Client: How does a small helical protein grip a surface where an exposed aromatic ring, greasy patches, and both positive and negative side chains lie close together? The target is a bacterial transcriptional regulator of the MerR family, possibly just one domain of it, and the binder is a 93-residue minibinder.
Target sequence: MLINELSKRTGITSHTIRFYEKSGLIKGNRDDTVKSNNYFHYDEETVDKLELIRDAKAIGYTISEIAQLIEAWYSNTFSKDEKVAFLDEKLSSLDQKIKDLKEMKNLISQYKKDVLNDEC
Starting binder sequence: GLEELLNVPDDMSDEEVRRLAKEGIEYVKEHGDEYFGGKSAEELKEILRRLTRIADRFERLWEETGDDEVENVVAGLLVVILAAMRYRYKKRQ

Here is the predicted structure of the unmutated complex.
Amino acid sequence: MLINELSKRTGITSHTIRFYEKSGLIKGNRDDTVKSNNYFHYDEETVDKLELIRDAKAIGYTISEIAQLIEAWYSNTFSKDEKVAFLDEKLSSLDQKIKDLKEMKNLISQYKKDVLNDEC
Amino acid sequence: GLEELLNVPDDMSDEEVRRLAKEGIEYVKEHGDEYFGGKSAEELKEILRRLTRIADRFERLWEETGDDEVENVVAGLLVVILAAMRYRYKKRQ
Repeated sequence: MLINELSKRTGITSHTIRFYEKSGLIKGNRDDTVKSNNYFHYDEETVDKLELIRDAKAIGYTISEIAQLIEAWYSNTFSKDEKVAFLDEKLSSLDQKIKDLKEMKNLISQYKKDVLNDEC
Repeated sequence: GLEELLNVPDDMSDEEVRRLAKEGIEYVKEHGDEYFGGKSAEELKEILRRLTRIADRFERLWEETGDDEVENVVAGLLVVILAAMRYRYKKRQ
């Protein structure tokens, strides 16, 4: 598929898709049988990669972490144990964020109690 | 070279780090195989940690500014990171 269809299917802009390509996270292919063809074609694996990038960013990964995860997962350079180690590091970070949010919730709850008791 | 980039102090300006990043990216294009090939797996782990911190700094700058030059630096740093990562796994063999 061409970049416009890839953009529509993933909800990722063509500009961002080109950034991921120049960064080495995805690769387009040219049809070598047409010498004037300047359009890259992308496959279903590229859709999967882009969806992984989108989902990883949503849970707080940086682009450098995502790049390493993509390389590990798709190039078969990571062992099962190394994949688990990457995920464990991120789970630990999320656990800390959850802890911090619980502390904030408790603080807000105390302020509400103080307001209700005219202790403002 | 790349060593200057890897040892950037936290208080160096974004403009100065940007210049070092561009130089480091170009150094790796020309000398990456020799440079990374001469490193141990433990050295490559530390190099990856430092490159990741720098790439994250420029990703934030890119999100704040929308600057095309900053975007190109982020892209170049990701290429460098992936190259270092590939050499790290060779050392573990």

Consultant: Each part of that surface asks for different chemistry. Target Phe19, Ile63, Ala67 and Phe78 offer nonpolar contact, Lys22 invites an acid, and Glu71 and Glu82 invite a base. The starting binder, our first template, answers with two helices. On helix 3, Thr52 hydrogen-bonds to target Gln68, Asp56 to Thr62 and Ser64, and Glu59 reaches Ile63 and Lys57. On helix 4, Glu71 meets His15, Phe19 and Lys22, Leu78 and Met85 supply greasy packing, and Arg86 pairs with target Glu71. Both the poses and the verdicts here are a prediction model's reading of the interface; nothing has been measured in a laboratory.

Client: What is the expected binding outcome of glutamate in place of Ala55, on helix 3?

Consultant: Probably diminished binding, by a large margin, so the template stays. Ala55 only grazes target Ser64. With glutamate there, the model finds no reliable placement for the binder. A likely reason is size and charge: a long acidic side chain replaces a very small one at a close approach.

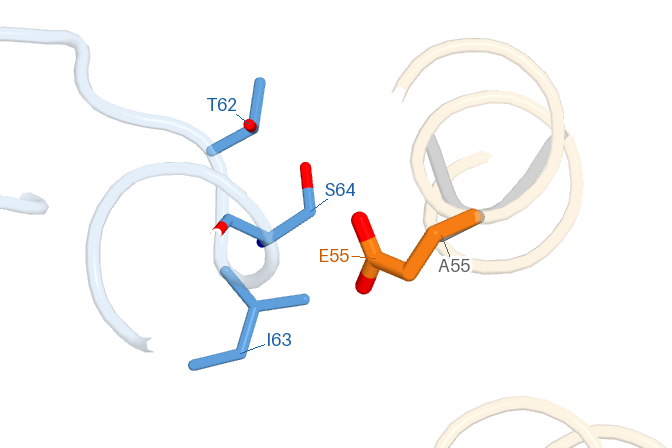
Glutamate (orange) in place of binder Ala55 (gray), laid onto the template's pose, with target Thr62, Ile63 and Ser64 in blue. These views use one predicted model apiece and draw its polar contacts as dashes; the text goes by what most predictions agree on, which may be fewer bonds.

Client: Does histidine in place of Tyr89, near the end of helix 4, confer improved recognition of the target?

Consultant: Yes, predicted recognition improves, and this candidate becomes the template. Tyr89 packs against target Phe78 and Glu82. His89 keeps Phe78, adds packing on Thr77 and hydrogen-bonds to the Thr77 backbone. Histidine probably suits the spot because it is both aromatic and polar.

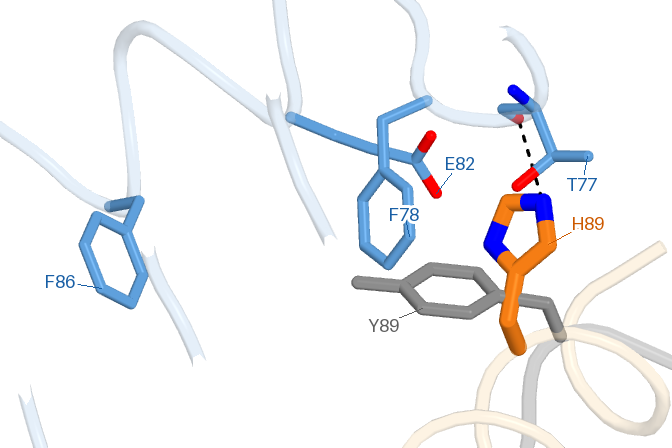
Histidine in place of binder Tyr89, with target Thr77, Phe78, Glu82 and Phe86.

Client: Would you kindly tell me whether the candidate with serine in place of Gly38 and phenylalanine in place of Val74 is a gain or a loss for binding?

Consultant: Seemingly a loss, and a large one; the template is kept. Gly38, on helix 2, has no steady contact with the target, while Val74, on helix 4, packs on target Phe19. With both replacements, the predicted pose is no longer dependable. The larger phenylalanine may crowd Phe19, but the two changes are not separated.

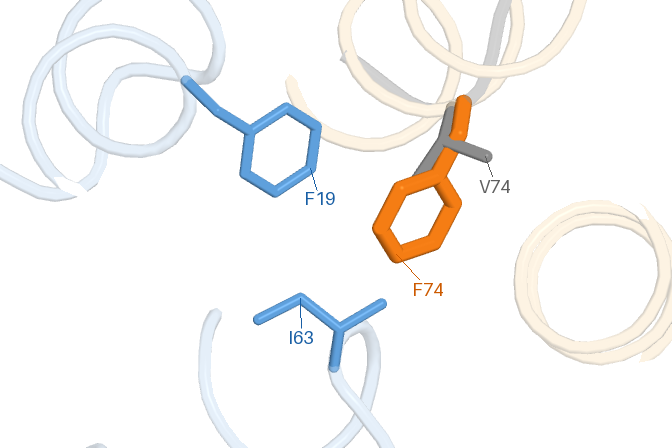
Phenylalanine in place of binder Val74, laid onto the template's pose, with target Phe19 and Ile63.

Client: Could I trouble you to assess whether aspartate in place of Asn72, together with threonine in place of Leu82, makes a better or a worse binder?

Consultant: A better binder, by prediction, and the new template. Both positions are on helix 4. Asn72 hydrogen-bonds to target Lys22, and Asp72 forms a salt bridge with it instead. Leu82 packs on Gly24, Ala67 and Glu71, whereas Thr82 keeps only Glu71. The opposite charge facing Lys22 is a plausible source of the gain, though the pair is judged together.

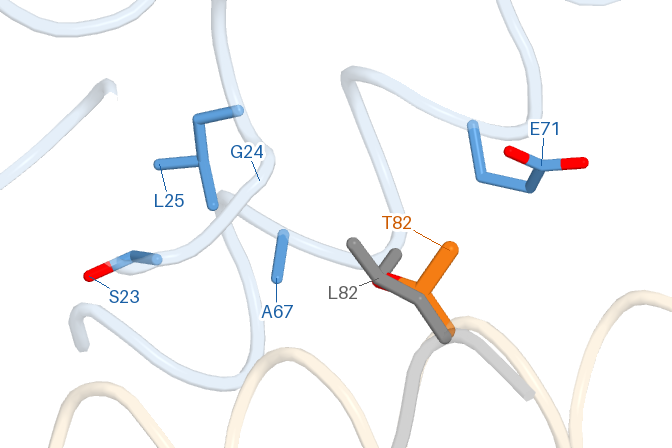
Threonine in place of binder Leu82, with target Ser23, Gly24, Leu25, Ala67 and Glu71.

Client: What is the expected binding outcome of four replacements at once: serine for Thr52, glutamine for Ala55, valine for Leu78 and lysine for Arg86?

Consultant: Probably much diminished binding, so the template stands. Ser52 keeps the hydrogen bond to target Gln68, and Gln55 now packs on Ser64. Val78 holds Ser23 and gains Leu25 but gives up Ile63, Ser64 and Ala67. Lys86 still packs on target Glu71 without the salt bridge. Ile81 gains Ser64, while Thr82 loses Glu71. The shorter valine probably fills the greasy patch less well, but no single change can be blamed.

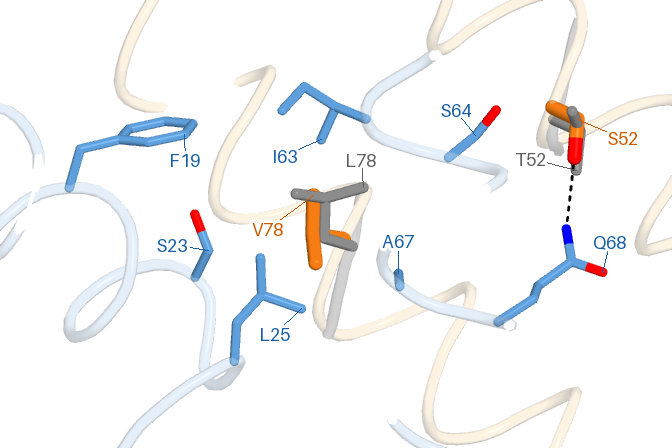
Valine in place of binder Leu78 and serine in place of Thr52, with target Phe19, Ser23, Leu25, Ile63, Ser64, Ala67 and Gln68.

Client: Does asparagine in place of Ala55, combined with glutamine in place of Glu59, confer improved recognition?

Consultant: No, predicted recognition worsens, and the template is unchanged. Both sit on helix 3. Asn55 gains a hydrogen bond to target Ser64, and Gln59 keeps both the hydrogen bond to the Ile63 backbone and the packing on Ile63. On paper nothing is lost, so the contacts do not explain the decline.

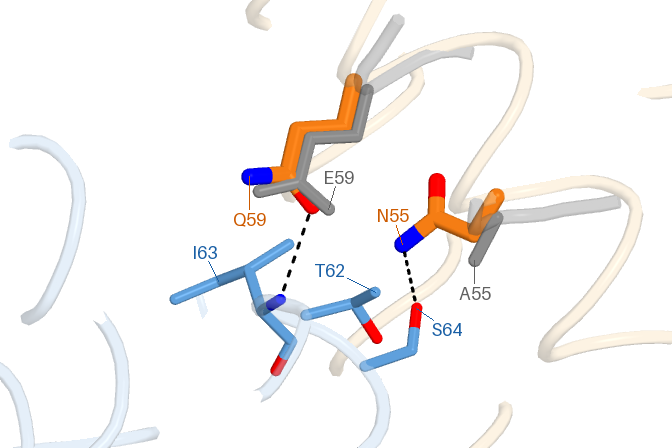
Glutamine in place of binder Glu59 and asparagine in place of Ala55, with target Thr62, Ile63 and Ser64.

Client: Would you kindly tell me whether lysine in place of the binder's Glu71 is a gain or a loss?

Consultant: Seemingly a loss, so the template remains. On helix 4, Glu71 hydrogen-bonds to target His15, packs on Phe19 and forms a salt bridge with Lys22. Lys71 keeps the first two and loses the third. Glu59 picks up a salt bridge with target Lys57, evidently without making up the difference. Two positive charges near each other at Lys22 are the likely trouble.

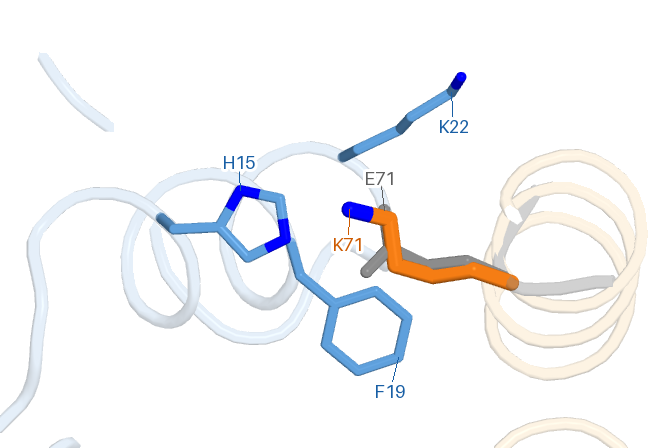
Lysine in place of binder Glu71, with target His15, Phe19 and Lys22.

Client: Could I trouble you to assess valine in place of Thr52 along with isoleucine in place of Val79: better or worse?

Consultant: Neither; the candidate is predicted to stay comparable, and the template is retained. Val52 swaps the hydrogen bond to target Gln68 for packing on Ser64, and Ile79 stays on Ser23 as Val79 does. Elsewhere Arg92 gains a salt bridge with Glu82, while Ile81 lets go of Gln68 and His89 of Phe78. Gains and losses may simply offset each other.

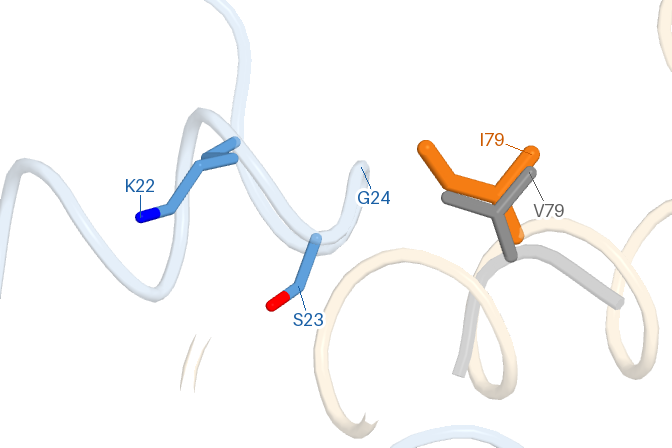
Isoleucine in place of binder Val79, with target Lys22, Ser23 and Gly24.

Client: What is the expected binding outcome of leucine for Glu59, leucine for Trp62, asparagine for Ala75 and serine for Met85, all in one candidate?

Consultant: Probably diminished binding, again by a large margin; the template holds. In the template, Glu59 engages Ile63, Trp62 packs on Phe19, Ala75 touches Phe19, Lys22 and Ser23, and Met85 covers Gln68, Glu71, Ala72 and Phe78. The candidate has no trustworthy pose. Small, polar serine probably cannot replace methionine's greasy reach, but the share of each change is unknown.

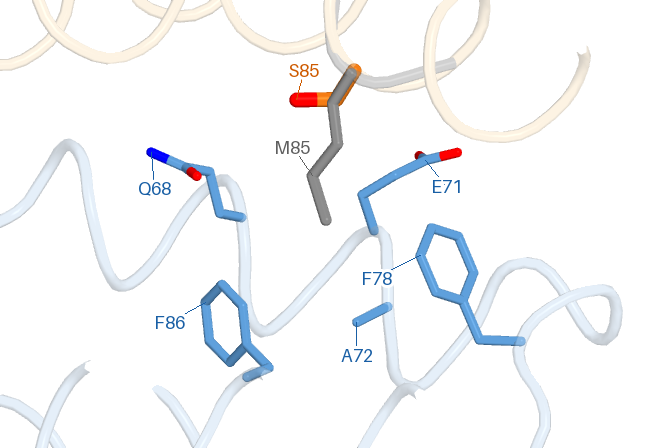
Serine in place of binder Met85, laid onto the template's pose, with target Gln68, Glu71, Ala72, Phe78 and Phe86.

Client: Does valine in place of Ala75, on helix 4, confer improved recognition?

Consultant: No, predicted recognition worsens, so the template stays put. Ala75 packs on target Phe19, Lys22 and Ser23; Val75 keeps the first two and drops Ser23. Asp72 also loses its salt bridge with Lys22, though Glu59 gains one with Lys57. Valine's extra bulk may be disturbing a close fit.

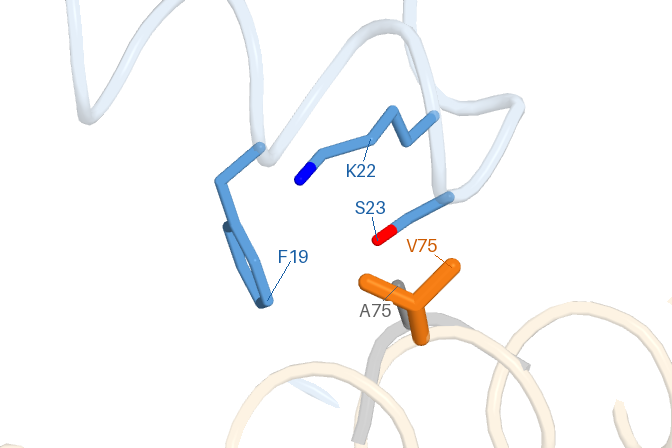
Valine in place of binder Ala75, with target Phe19, Lys22 and Ser23.

Client: Would you kindly tell me whether asparagine in place of Gln93, in the loop at the chain's end, is a gain or a loss?

Consultant: Seemingly neither; a wash by prediction, and the template carries on. Gln93 has no steady contact in the template, while Asn93 hydrogen-bonds to target Glu82. One polar contact at the edge of the interface may add little.

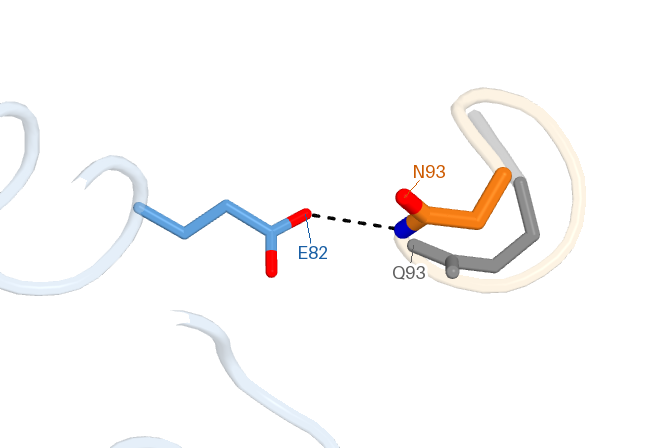
Asparagine in place of binder Gln93, with target Glu82.

Client: Could I trouble you to assess asparagine in place of Met85, on its own?

Consultant: A worse binder, by prediction; the template is kept. Met85 packs on target Gln68, Glu71, Ala72 and Phe78. Asn85 makes only faint contact with Gln68, Glu71 and Phe78. Thr52 and Ile81 also lose Gln68, and Thr82 loses Glu71, against one new salt bridge from Glu59 to Lys57. A short polar side chain is likely a poor substitute on this largely greasy patch.

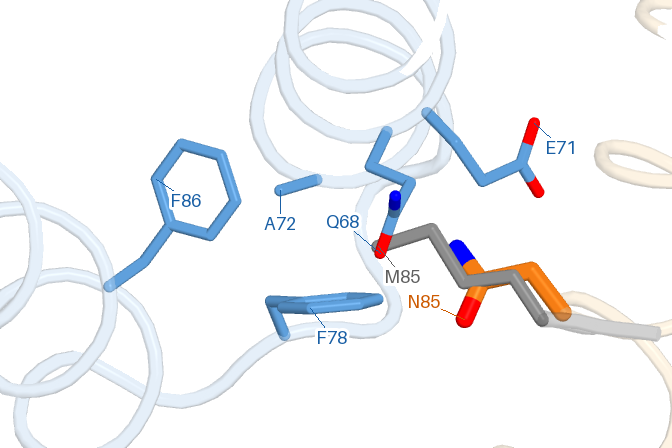
Asparagine in place of binder Met85, with target Gln68, Glu71, Ala72, Phe78 and Phe86.

Client: What is the expected binding outcome of valine in place of Glu59 with proline in place of the binder's Glu71?

Consultant: Probably much diminished binding, and no change of template. Glu59 holds Ile63 through its backbone and by packing; Glu71 serves His15, Phe19 and Lys22. With both replaced, the model commits to no pose. Both changes remove an acid, and proline tends to disrupt helices, but their effects cannot be told apart.

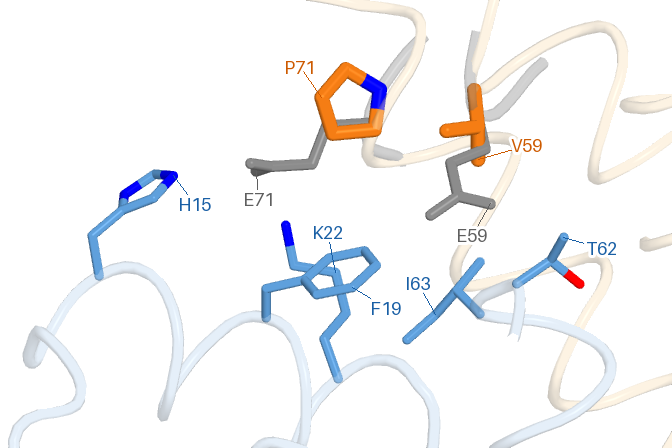
Proline in place of binder Glu71 and valine in place of Glu59, laid onto the template's pose, with target His15, Phe19, Lys22, Thr62 and Ile63.

Client: Does isoleucine in place of Thr52, paired with proline in place of Val74, confer improved recognition?

Consultant: No, predicted recognition worsens greatly, and the template survives. Thr52 hydrogen-bonds to target Gln68, and Val74 packs on Phe19; the candidate yields no dependable pose. Isoleucine cannot make that side-chain hydrogen bond, and proline may disturb helix 4. Which matters more is open.

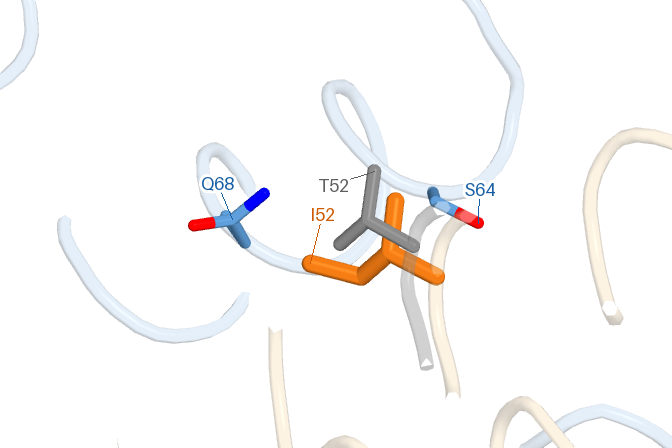
Isoleucine in place of binder Thr52, with target Ser64 and Gln68.

Client: Would you kindly judge four helix 4 replacements together: asparagine for Glu71, glutamine for Leu78, histidine for Met85 and phenylalanine for His89?

Consultant: Seemingly a loss, and a large one; the template stays. It has Glu71 on His15, Phe19 and Lys22, Leu78 on Ser23, Ile63, Ser64 and Ala67, Met85 on its patch around Phe78, and His89 bonded to the Thr77 backbone. The candidate has no convincing pose. Polar glutamine probably suits Leu78's greasy surroundings badly, though it is one change of four.

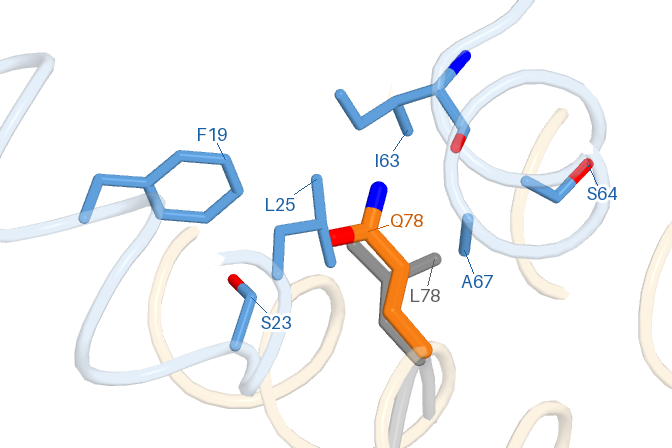
Glutamine in place of binder Leu78, laid onto the template's pose, with target Phe19, Ser23, Leu25, Ile63, Ser64 and Ala67.

Client: Could I trouble you to assess methionine for Arg18, serine for Thr52, aspartate for Glu59 and proline for Val79, taken together?

Consultant: A better binder, by prediction, and it becomes the template. Position 18, on helix 2, has no steady target contact before or after. Ser52 keeps the hydrogen bond to Gln68, Asp59 keeps packing on Ile63 but loses the backbone hydrogen bond, and Pro79 stays on Ser23. Asp56 gains the Ser64 backbone, Glu71 packing on His15, and Thr82 packing on Ala67; Trp62 loses Phe19, Ala75 loses Ser23 and Leu78 loses Ser64. With such mixed contacts, the source of the gain is unclear.

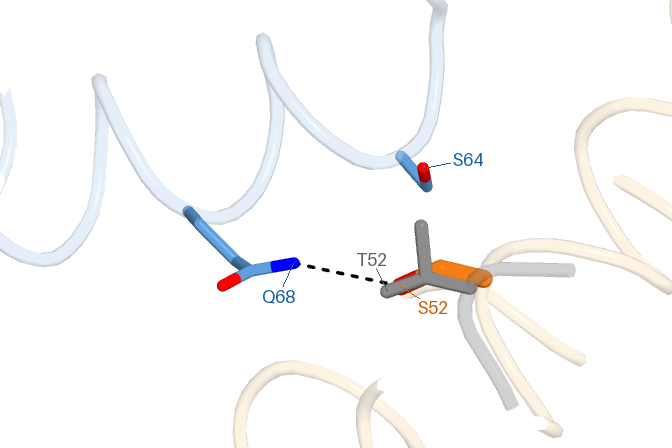
Serine in place of binder Thr52, with target Ser64 and Gln68.

Client: Which design is best overall, and how does it compare with the start?

Consultant: That last candidate, predicted to be far better than the starting binder, with a confident modelled interface. It carries Met18, Ser52, Asp59, Asp72, Pro79, Thr82 and His89.
Final binder sequence: GLEELLNVPDDMSDEEVMRLAKEGIEYVKEHGDEYFGGKSAEELKEILRRLSRIADRFDRLWEETGDDEVEDVVAGLLPVITAAMRYRHKKRQ

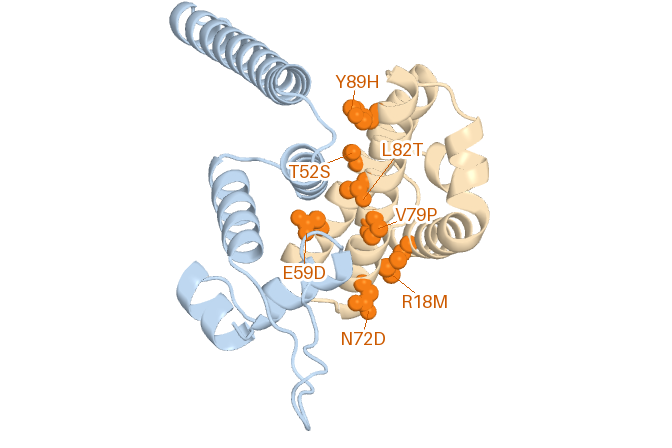
The whole final complex, target pale blue and binder pale orange, with the side chains that differ from the start as orange spheres.

Client: What, then, does this target want from a binder?

Consultant: The predictions favor acids facing target Lys22 and His15: Glu71, where lysine alone is worse, and Asp72, which arrives in a winning pair. They favor greasy side chains at 78 and 85. Methionine at 85 has the firmer support, since asparagine alone is worse; the changes at Leu78 come only in groups. Ala75 is best left small, as valine alone is worse, and so is Ala55, where glutamate alone is much worse. At 89, histidine beats tyrosine on its own, offering an aromatic ring and a polar contact with Thr77.

Other lessons are softer. A small hydroxyl side chain at 52 keeps Gln68 engaged, yet valine there, alongside another change, costs nothing overall. An acid at 59 looks sensible, because every non-acid tried there falls in a losing group. Val74 and Arg86 also appear worth keeping, on grouped evidence alone. Proline in helix 4 deserves caution: it appears in losing groups at 71 and 74 but in a winning one at 79. Above all, the predictions warn against bulk where the helices sit close to the target, positive charge beside Lys22, and short polar side chains on the patch that Met85 covers.